How can a small protein grip a surface where nonpolar side chains lie among charged ones, beside loops rich in glycine, serine and threonine? It must cover the greasy patches while giving buried polar groups a substitute for water. That is the problem facing a 70-residue minibinder at this site on orotate phosphoribosyltransferase from Chloroflexota.

Target sequence: MKNKLNRLIEIAESSGAFKTGDFLLSSGKKSNIYFDGRIISLIPESLDIISNQILDKISSEKANVLAGPTLGADPIIGGTLIKAKEKEIPLRGAIVRKAAKEHGTGNQIEGMIRTTDKVIIVDDTCTTGGSLLMAAKAIENQGCSIVGIICVVDRDEGGRQYIEKAGYKFNSLLKVENYKLIPYV

Starting binder: DLRYDGRPLTLQVYYLDRRGRRRSAQFTVPDAAEARRIVEALERDGNRIKGAFLFDEDDDDYPIPLEVAR

The two are predicted to dock like this:
């Protein structure tokens, strides 16, 4: 476990997914951290590590659906479904759109979910927690239970506290601390 | 013009109606103040707000949760 998370950090650094420096954000604010979670979720070795780690959380929470907001969650959901199939663990996926499909009553959720499903919400990154929370509320609005929320990187920008205050269990694989990626404890 | 330089925001609301049915709605709003007024109006109509989010579809810093009733 810890060795795989250290390997994931190595890939994030060597791929350019995680950088430190002086960055000017589009908002005009400065940041010393750059992180693009989609870089590591689209690399085979890091996706393999992420998918196995997420599947372990799914098993421990006895979830049967993995869902998350598009696009950050999409590769993670796909990778984890394949790992679940290989291990004969029942799992379905769902993708949460930011908006309903055009043409009236379009569904915000892609995939099959049922009111009896126990769902884990996943994304590659947690910043403010807004995307994760919106995805959780969208799934609950279909009558499902949220048994956990998990991300690959917690940027330590308040999202965890906000998610936990809303009553959800929060986990992450990695977090940013003192301008470094470290395993989440 | 509301399309680019003063782009309107989207309010997404998840709620239970007066009969307890799960509902959702989207509204185009100019700002957070109008978004809050809409949420308050839904509450006055007897709906129970389960979550409200304000977002700009082109901005990754969204969605921003709006404070819902306690």
């Amino acid at each position: 476990m810890k060795n795989k998370l250290n390997r994931l950090i190595e890939i994030a650094e060597s791929s350019g997914a995680f950088k430190t420096g002086d960055f000017l954000l589009s908002s005009g604010k400065k940041s010393n951290i750059y992180f693009d979670g989609r870089i590591i979720s689209l690399i085979p070795e890091s996706l393999d590590i992420i998918s196995n780690q997420i599947l372990d959380k799914i098993s421990s929470e006895k979830a049967n659906v993995l869902a998350g907001p598009t696009l950050g969650a999409d590769p993670i959901i796909g990778g984890t479904l394949i790992k679940a199939k290989e291990k004969e663990i029942p799992l379905r996926g769902a993708i949460v759109r930011k908006a309903a499909k055009e043409h009236g009553t379009g569904n915000q959720i892609e995939g099959m979910i049922r009111t009896t499903d126990k769902v884990i919400i996943v994304d590659d990154t947690c910043t403010t927690g807004g995307s994760l929370l919106m995805a959780a509320k969208a799934i609950e609005n279909q009558g499902c239970s949220i048994v956990g929320i998990i991300c690959v990187v917690d940027r330590d920008e308040g999202g965890r506290q906000y998610i936990e205050k809303a009553g959800y269990k929060f986990n992450s694989l990695l977090k940013v601390e003192n301008y470094k990626l470290i395993p989440y404890v | 013009d509301l399309r680019y330089d003063g782009r309107p925001l989207t309010l997404q609301v998840y709620y239970l109606d007066r009969r307890g049915r799960r509902r959702s709605a989207q509204f185009t709003v100019p700002d957070a103040a109008e978004a809050r007024r809409i949420v308050e109006a839904l509450e006055r109509d007897g709906n129970r707000i389960k979550g409200a989010f304000l977002f700009d579809e082109d901005d990754d810093d969204y969605p921003i949760p709006l404070e819902v009733a306690r």

Nothing here is measured: structures and binding effects alike are computational predictions. Each round mutates the parent sequence, meaning the best binder so far.

## Round 1

Good or bad for binding: R22→S, S24→F and D60→W?

Result: Very bad, by prediction. In the parent, R22 on strand 2 rests against target N141 and G143, while S24 and loop residue D60 only graze the target. The mutant cannot be placed reliably, so no single mutation can be blamed. All are discarded.

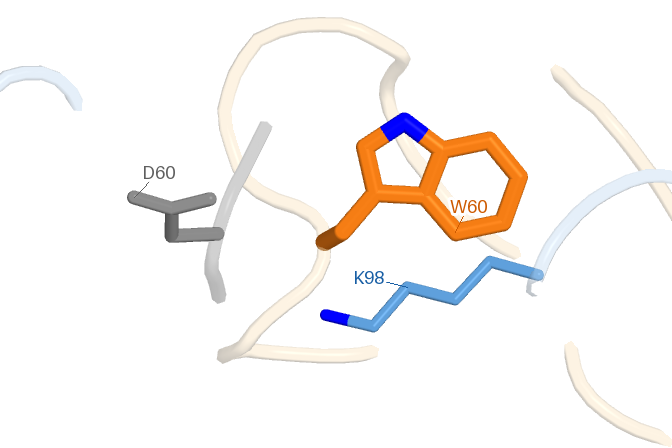
D60→W near target K98, with the old side chain gray, the new one orange and target residues blue. Dashes in these pictures mark polar contacts in a single prediction; the description keeps to bonds found in a majority of the models.

## Round 2

Does Q26→R undermine what the parent sequence already does well?

Result: No, it keeps pace in the prediction. This strand 2 residue trades packing against target A99 for packing against E102, apparently an even exchange. The parent stays.

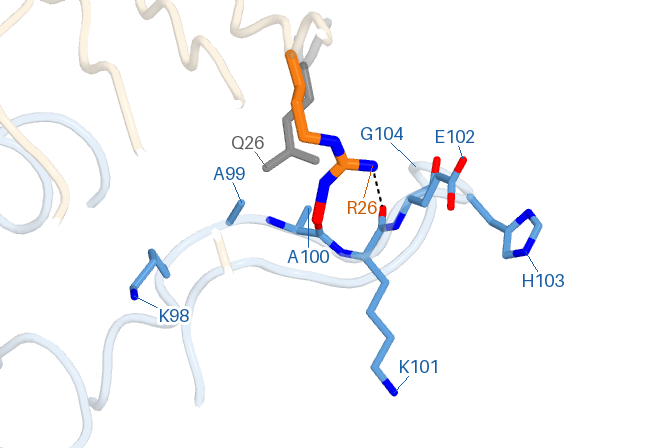
Q26→R beside target residues K98 to G104.

## Round 3

What would you expect R22→D, R23→L and E57→K to do to binding?

Result: Probably weaken it greatly, as no dependable complex is predicted. Two charges reverse: at position 22, which lay against target N141 and G143, and at 57, near target K98. Repulsion between lysines might contribute, but the effects cannot be separated. None is kept.

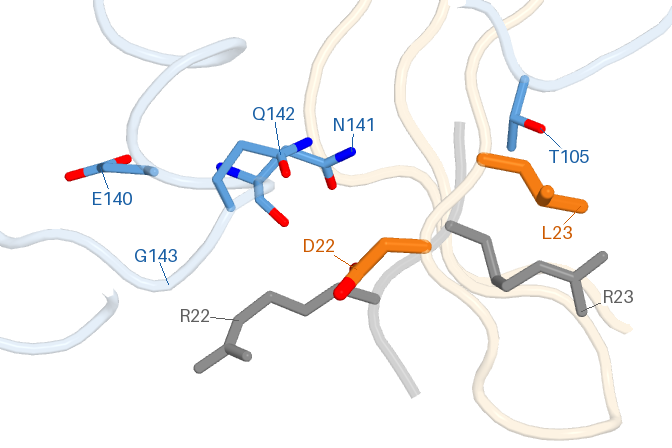
R22→D and R23→L near target N141 and G143.

## Round 4

Are R23→L, F53→M and P63→V good or bad for binding?

Result: Very bad, with no convincing placement predicted. The parent's F53, on strand 3, covers target L133, M134 and K137, while loop residue P63 fits against target G130, S131 and M134. The replacements are nonpolar too, so the loss may reflect shape, though R23→L could also contribute. The parent stays.

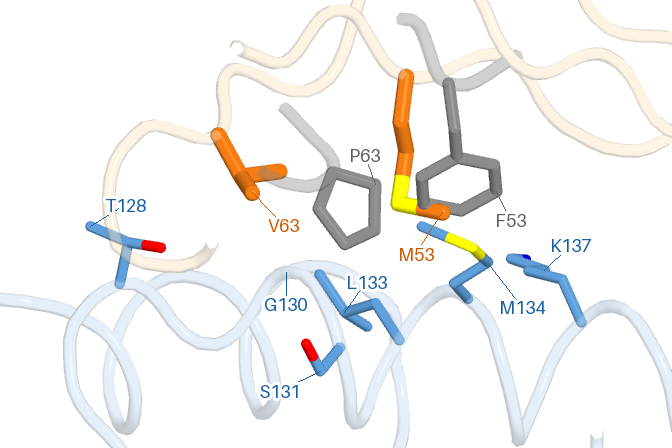
F53→M and P63→V by target G130, L133, M134 and K137.

## Round 5

Does Y14→R undermine the parent's hold on the target?

Result: Yes, severely, the prediction says. Y14 on strand 1 hydrogen-bonds to target Q108 and lies against K137, A138 and N141. With arginine, the binder finds no reliable position. A flexible cation probably replaces a ring poorly next to a lysine. It is discarded.

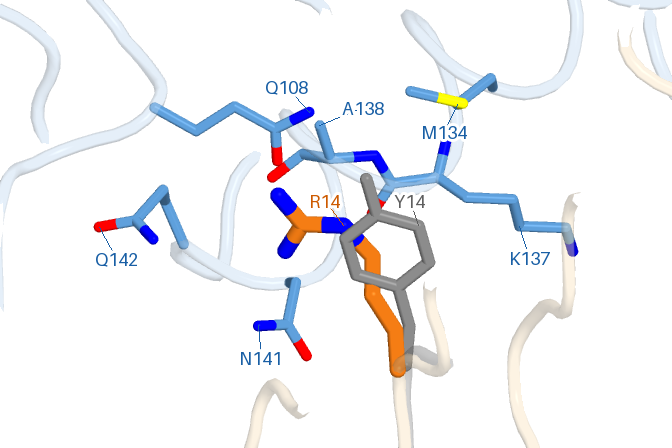
Y14→R, laid onto the earlier pose, near target Q108, K137, A138 and N141.

## Round 6

What, if anything, should Y4→H do to binding?

Result: Probably strengthen it, according to the prediction. Tyrosine in this binder loop makes no lasting target contact, and histidine only brushes target S26, so the contacts do not explain the gain. H4 joins the parent sequence.

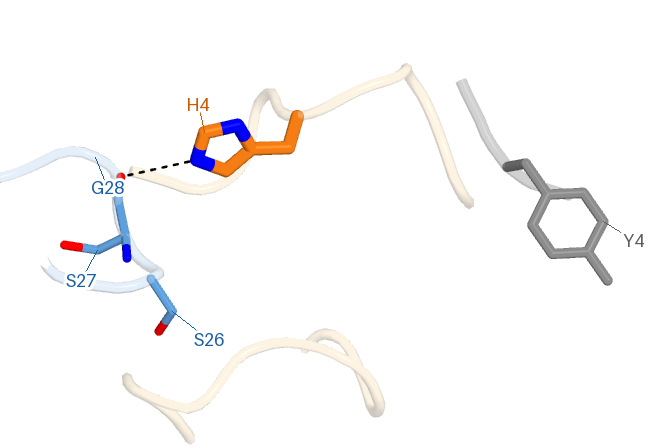
Y4→H near target S26, S27 and G28, with the old binder laid onto the new pose.

## Round 7

Good or bad for binding: Q12→L, R22→S and P63→R?

Result: Bad, as predicted binding weakens. L12 reaches target A99, but S22 gives up most of arginine's contact. R63 gains a backbone hydrogen bond to target T128 and leaves M134. The binder shifts, and its Y14 and F55 also lose target M134. Uncovering that methionine may be the cost. The set is dropped.

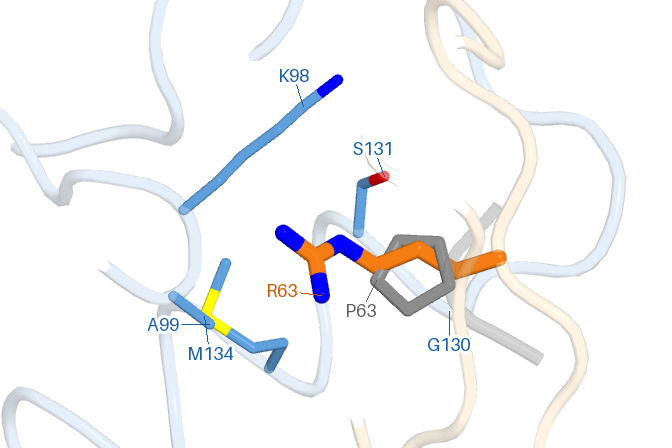
P63→R near target G130, S131 and M134.

## Round 8

Does P63→W undermine what the parent does well?

Result: No, predicted binding holds level. Tryptophan covers target G130, S131 and M134 as proline does, while binder P65 loses target G130. The extra bulk seems to buy nothing, and proline stays.

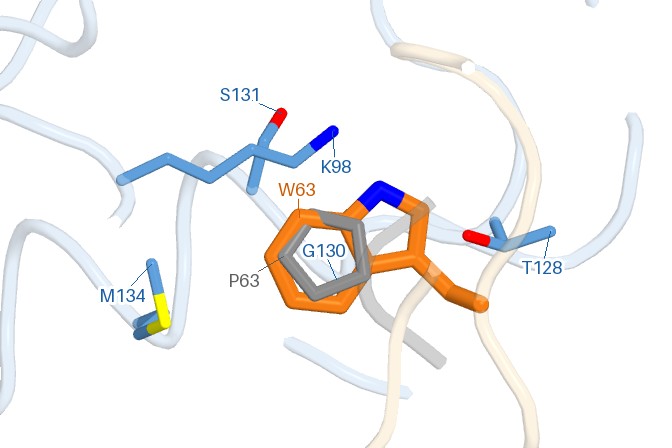
P63→W beside target G130, S131 and M134.

## Round 9

What would you expect from R23→Q, E57→L and P65→I?

Result: Stronger binding is predicted. Position 23 still just grazes target N141. L57 exchanges a salt bridge with target K101 for packing against K98 and A99. On strand 4, I65 keeps target G130 and adds Y162, while binder V68 meets target A166. Added nonpolar contact plausibly helps, though no mutation earns the credit alone. All three are carried forward.

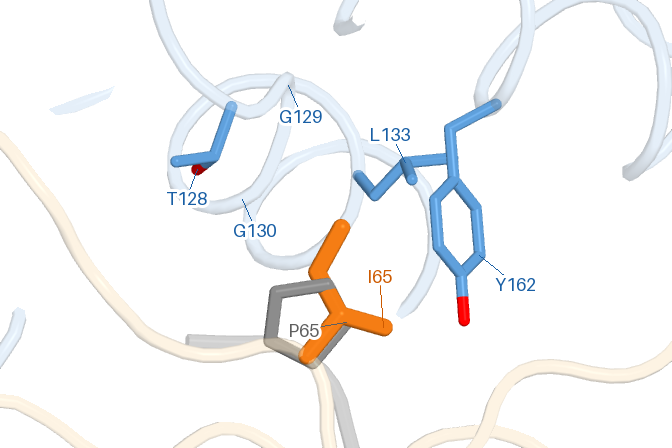
P65→I near target G130, L133 and Y162.

## Round 10

Good or bad for binding: P63→W in this new parent?

Result: Neither, by prediction. Tryptophan adds contact with target K98 and M134, and binder D60 forms a salt bridge with target R38. However, position 63 loses its backbone hydrogen bond to target T128, and binder Y62 leaves target T127. The changes appear to cancel, so proline stays.

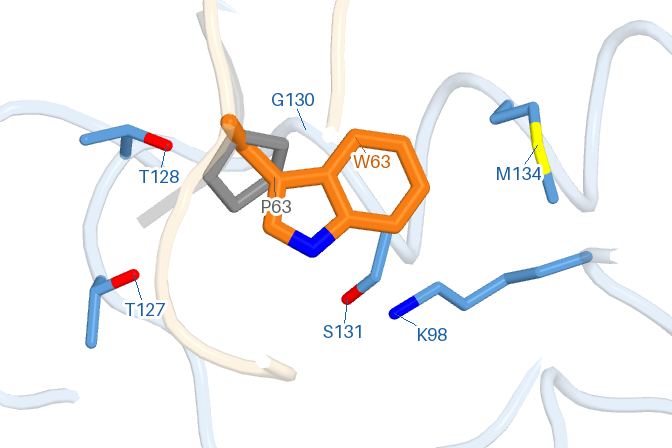
P63→W among target K98, T127, T128 and M134.

## Round 11

Does Y14→F undermine the parent's fit?

Result: No, it builds on it, improving predicted binding. Removing the hydroxyl costs the hydrogen bond to target Q108, but the ring keeps K137, A138 and N141 and adds M134. Binder Q12 also gains a hydrogen bond to the backbone of target K98. The ring seems to be what matters here, and F14 is kept.

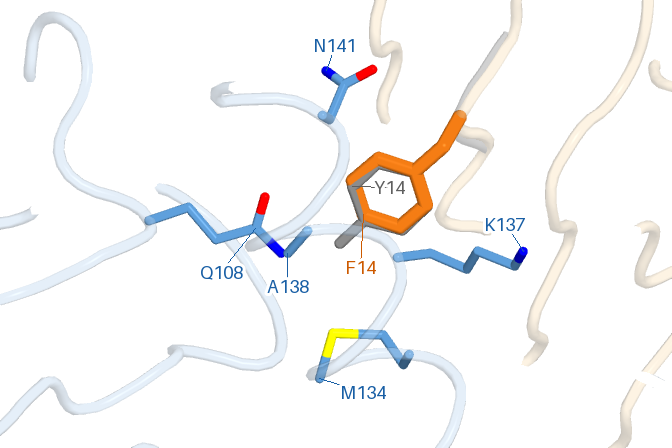
Y14→F among target Q108, M134, K137, A138 and N141.

## Round 12

What should Y62→F do to the strength of binding?

Result: Probably weaken it, the prediction says. Loop residue Y62 nestles against target L25, S27, T127 and E157 and hydrogen-bonds to R155 and E157. Phenylalanine holds none of these steadily, suggesting that the hydroxyl anchors the whole ring through those charged partners. Tyrosine stays.

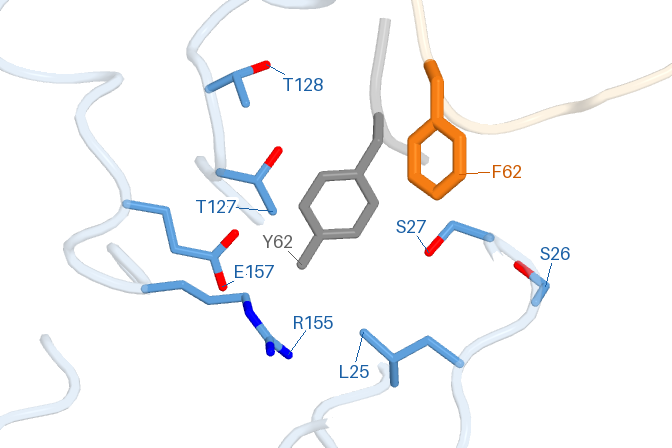
Y62→F near target L25, S27, T127, R155 and E157.

## Round 13

Is F55→Y good or bad for binding?

Result: Bad, in the prediction. F55 on strand 3 touches target K98, S131 and M134. Tyrosine keeps K98 but exchanges the other two for A99, and binder Q12 loses its hold on target K98. The added hydroxyl probably fits poorly and displaces the ring. Phenylalanine stays.

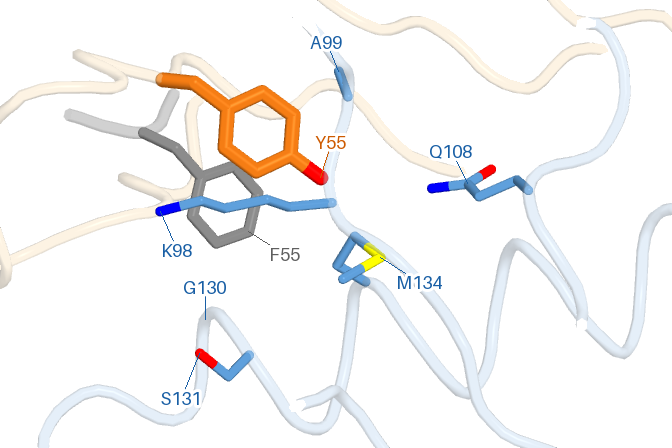
F55→Y near target K98, A99, S131 and M134.

## Round 14

Does F14→E undermine what the parent does well?

Result: Yes, drastically: no credible complex is predicted. Glutamate might seem a partner for target K137, but it probably cannot replace a ring spread across M134, K137, A138 and N141. Both charges have now fared badly at this position, and F14 stays.

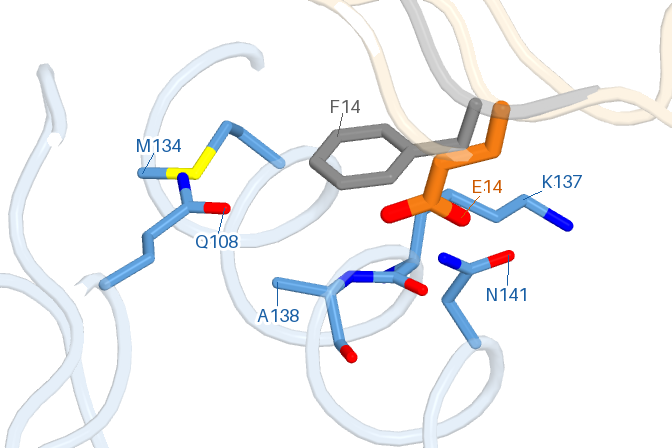
F14→E, laid onto the earlier pose, near target M134, K137, A138 and N141.

## Round 15

What would you expect Y62→L, P63→W and I65→S to do?

Result: Greatly weaken predicted binding. L62 and S65 both lose steady contact with the target, and the binder shifts, although W63 covers target K98, G130, S131 and M134. Since P63→W alone is neutral in earlier parents, the other two are the likelier causes. None is kept.

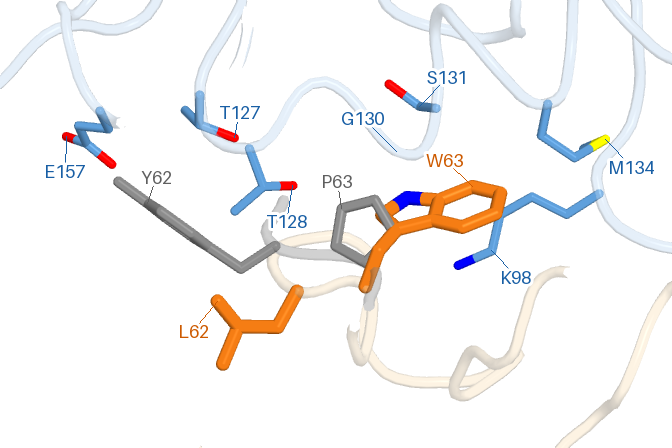
P63→W and Y62→L near target K98, T127, M134 and E157.

## What the target wants

The best design carries Y4→H, Y14→F, R23→Q, E57→L and P65→I. It is predicted to bind far better than the start, with a confidently modelled interface.

Final binder: DLRHDGRPLTLQVFYLDRRGRRQSAQFTVPDAAEARRIVEALERDGNRIKGAFLFDLDDDDYPIILEVAR

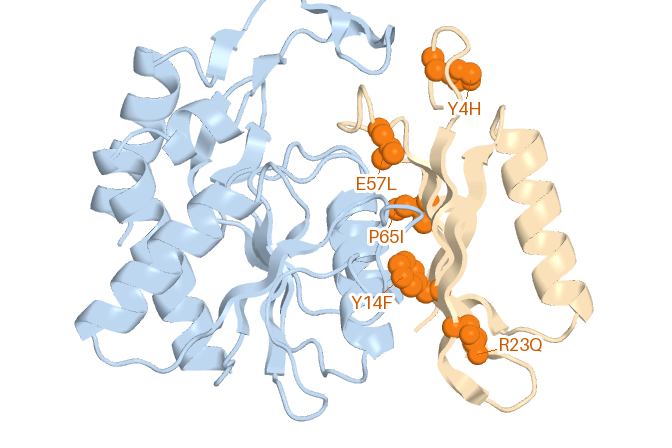
The final complex, with the target pale blue, the binder pale orange and side chains that differ from the start as orange spheres.

The predictions favor nonpolar rings around target M134: phenylalanine at binder positions 14 and 55, alongside F53, which is never changed alone. At binder position 62 they favor tyrosine, whose hydroxyl can engage target R155 and E157. The same hydroxyl can therefore help or hurt, depending on its neighbors.

Around this core, binder position 63 accepts proline or tryptophan. Aliphatic side chains at 57 and 65, against target K98 and Y162 respectively, are favored as part of a group with Q23. Binder H4 is also preferred, for no clear structural reason.

The predictions argue against a charge at binder position 14, adding a hydroxyl at 55 or removing the one at 62. Replacing binder R22 also deserves caution: every variant that does so fares worse, though always with other mutations present.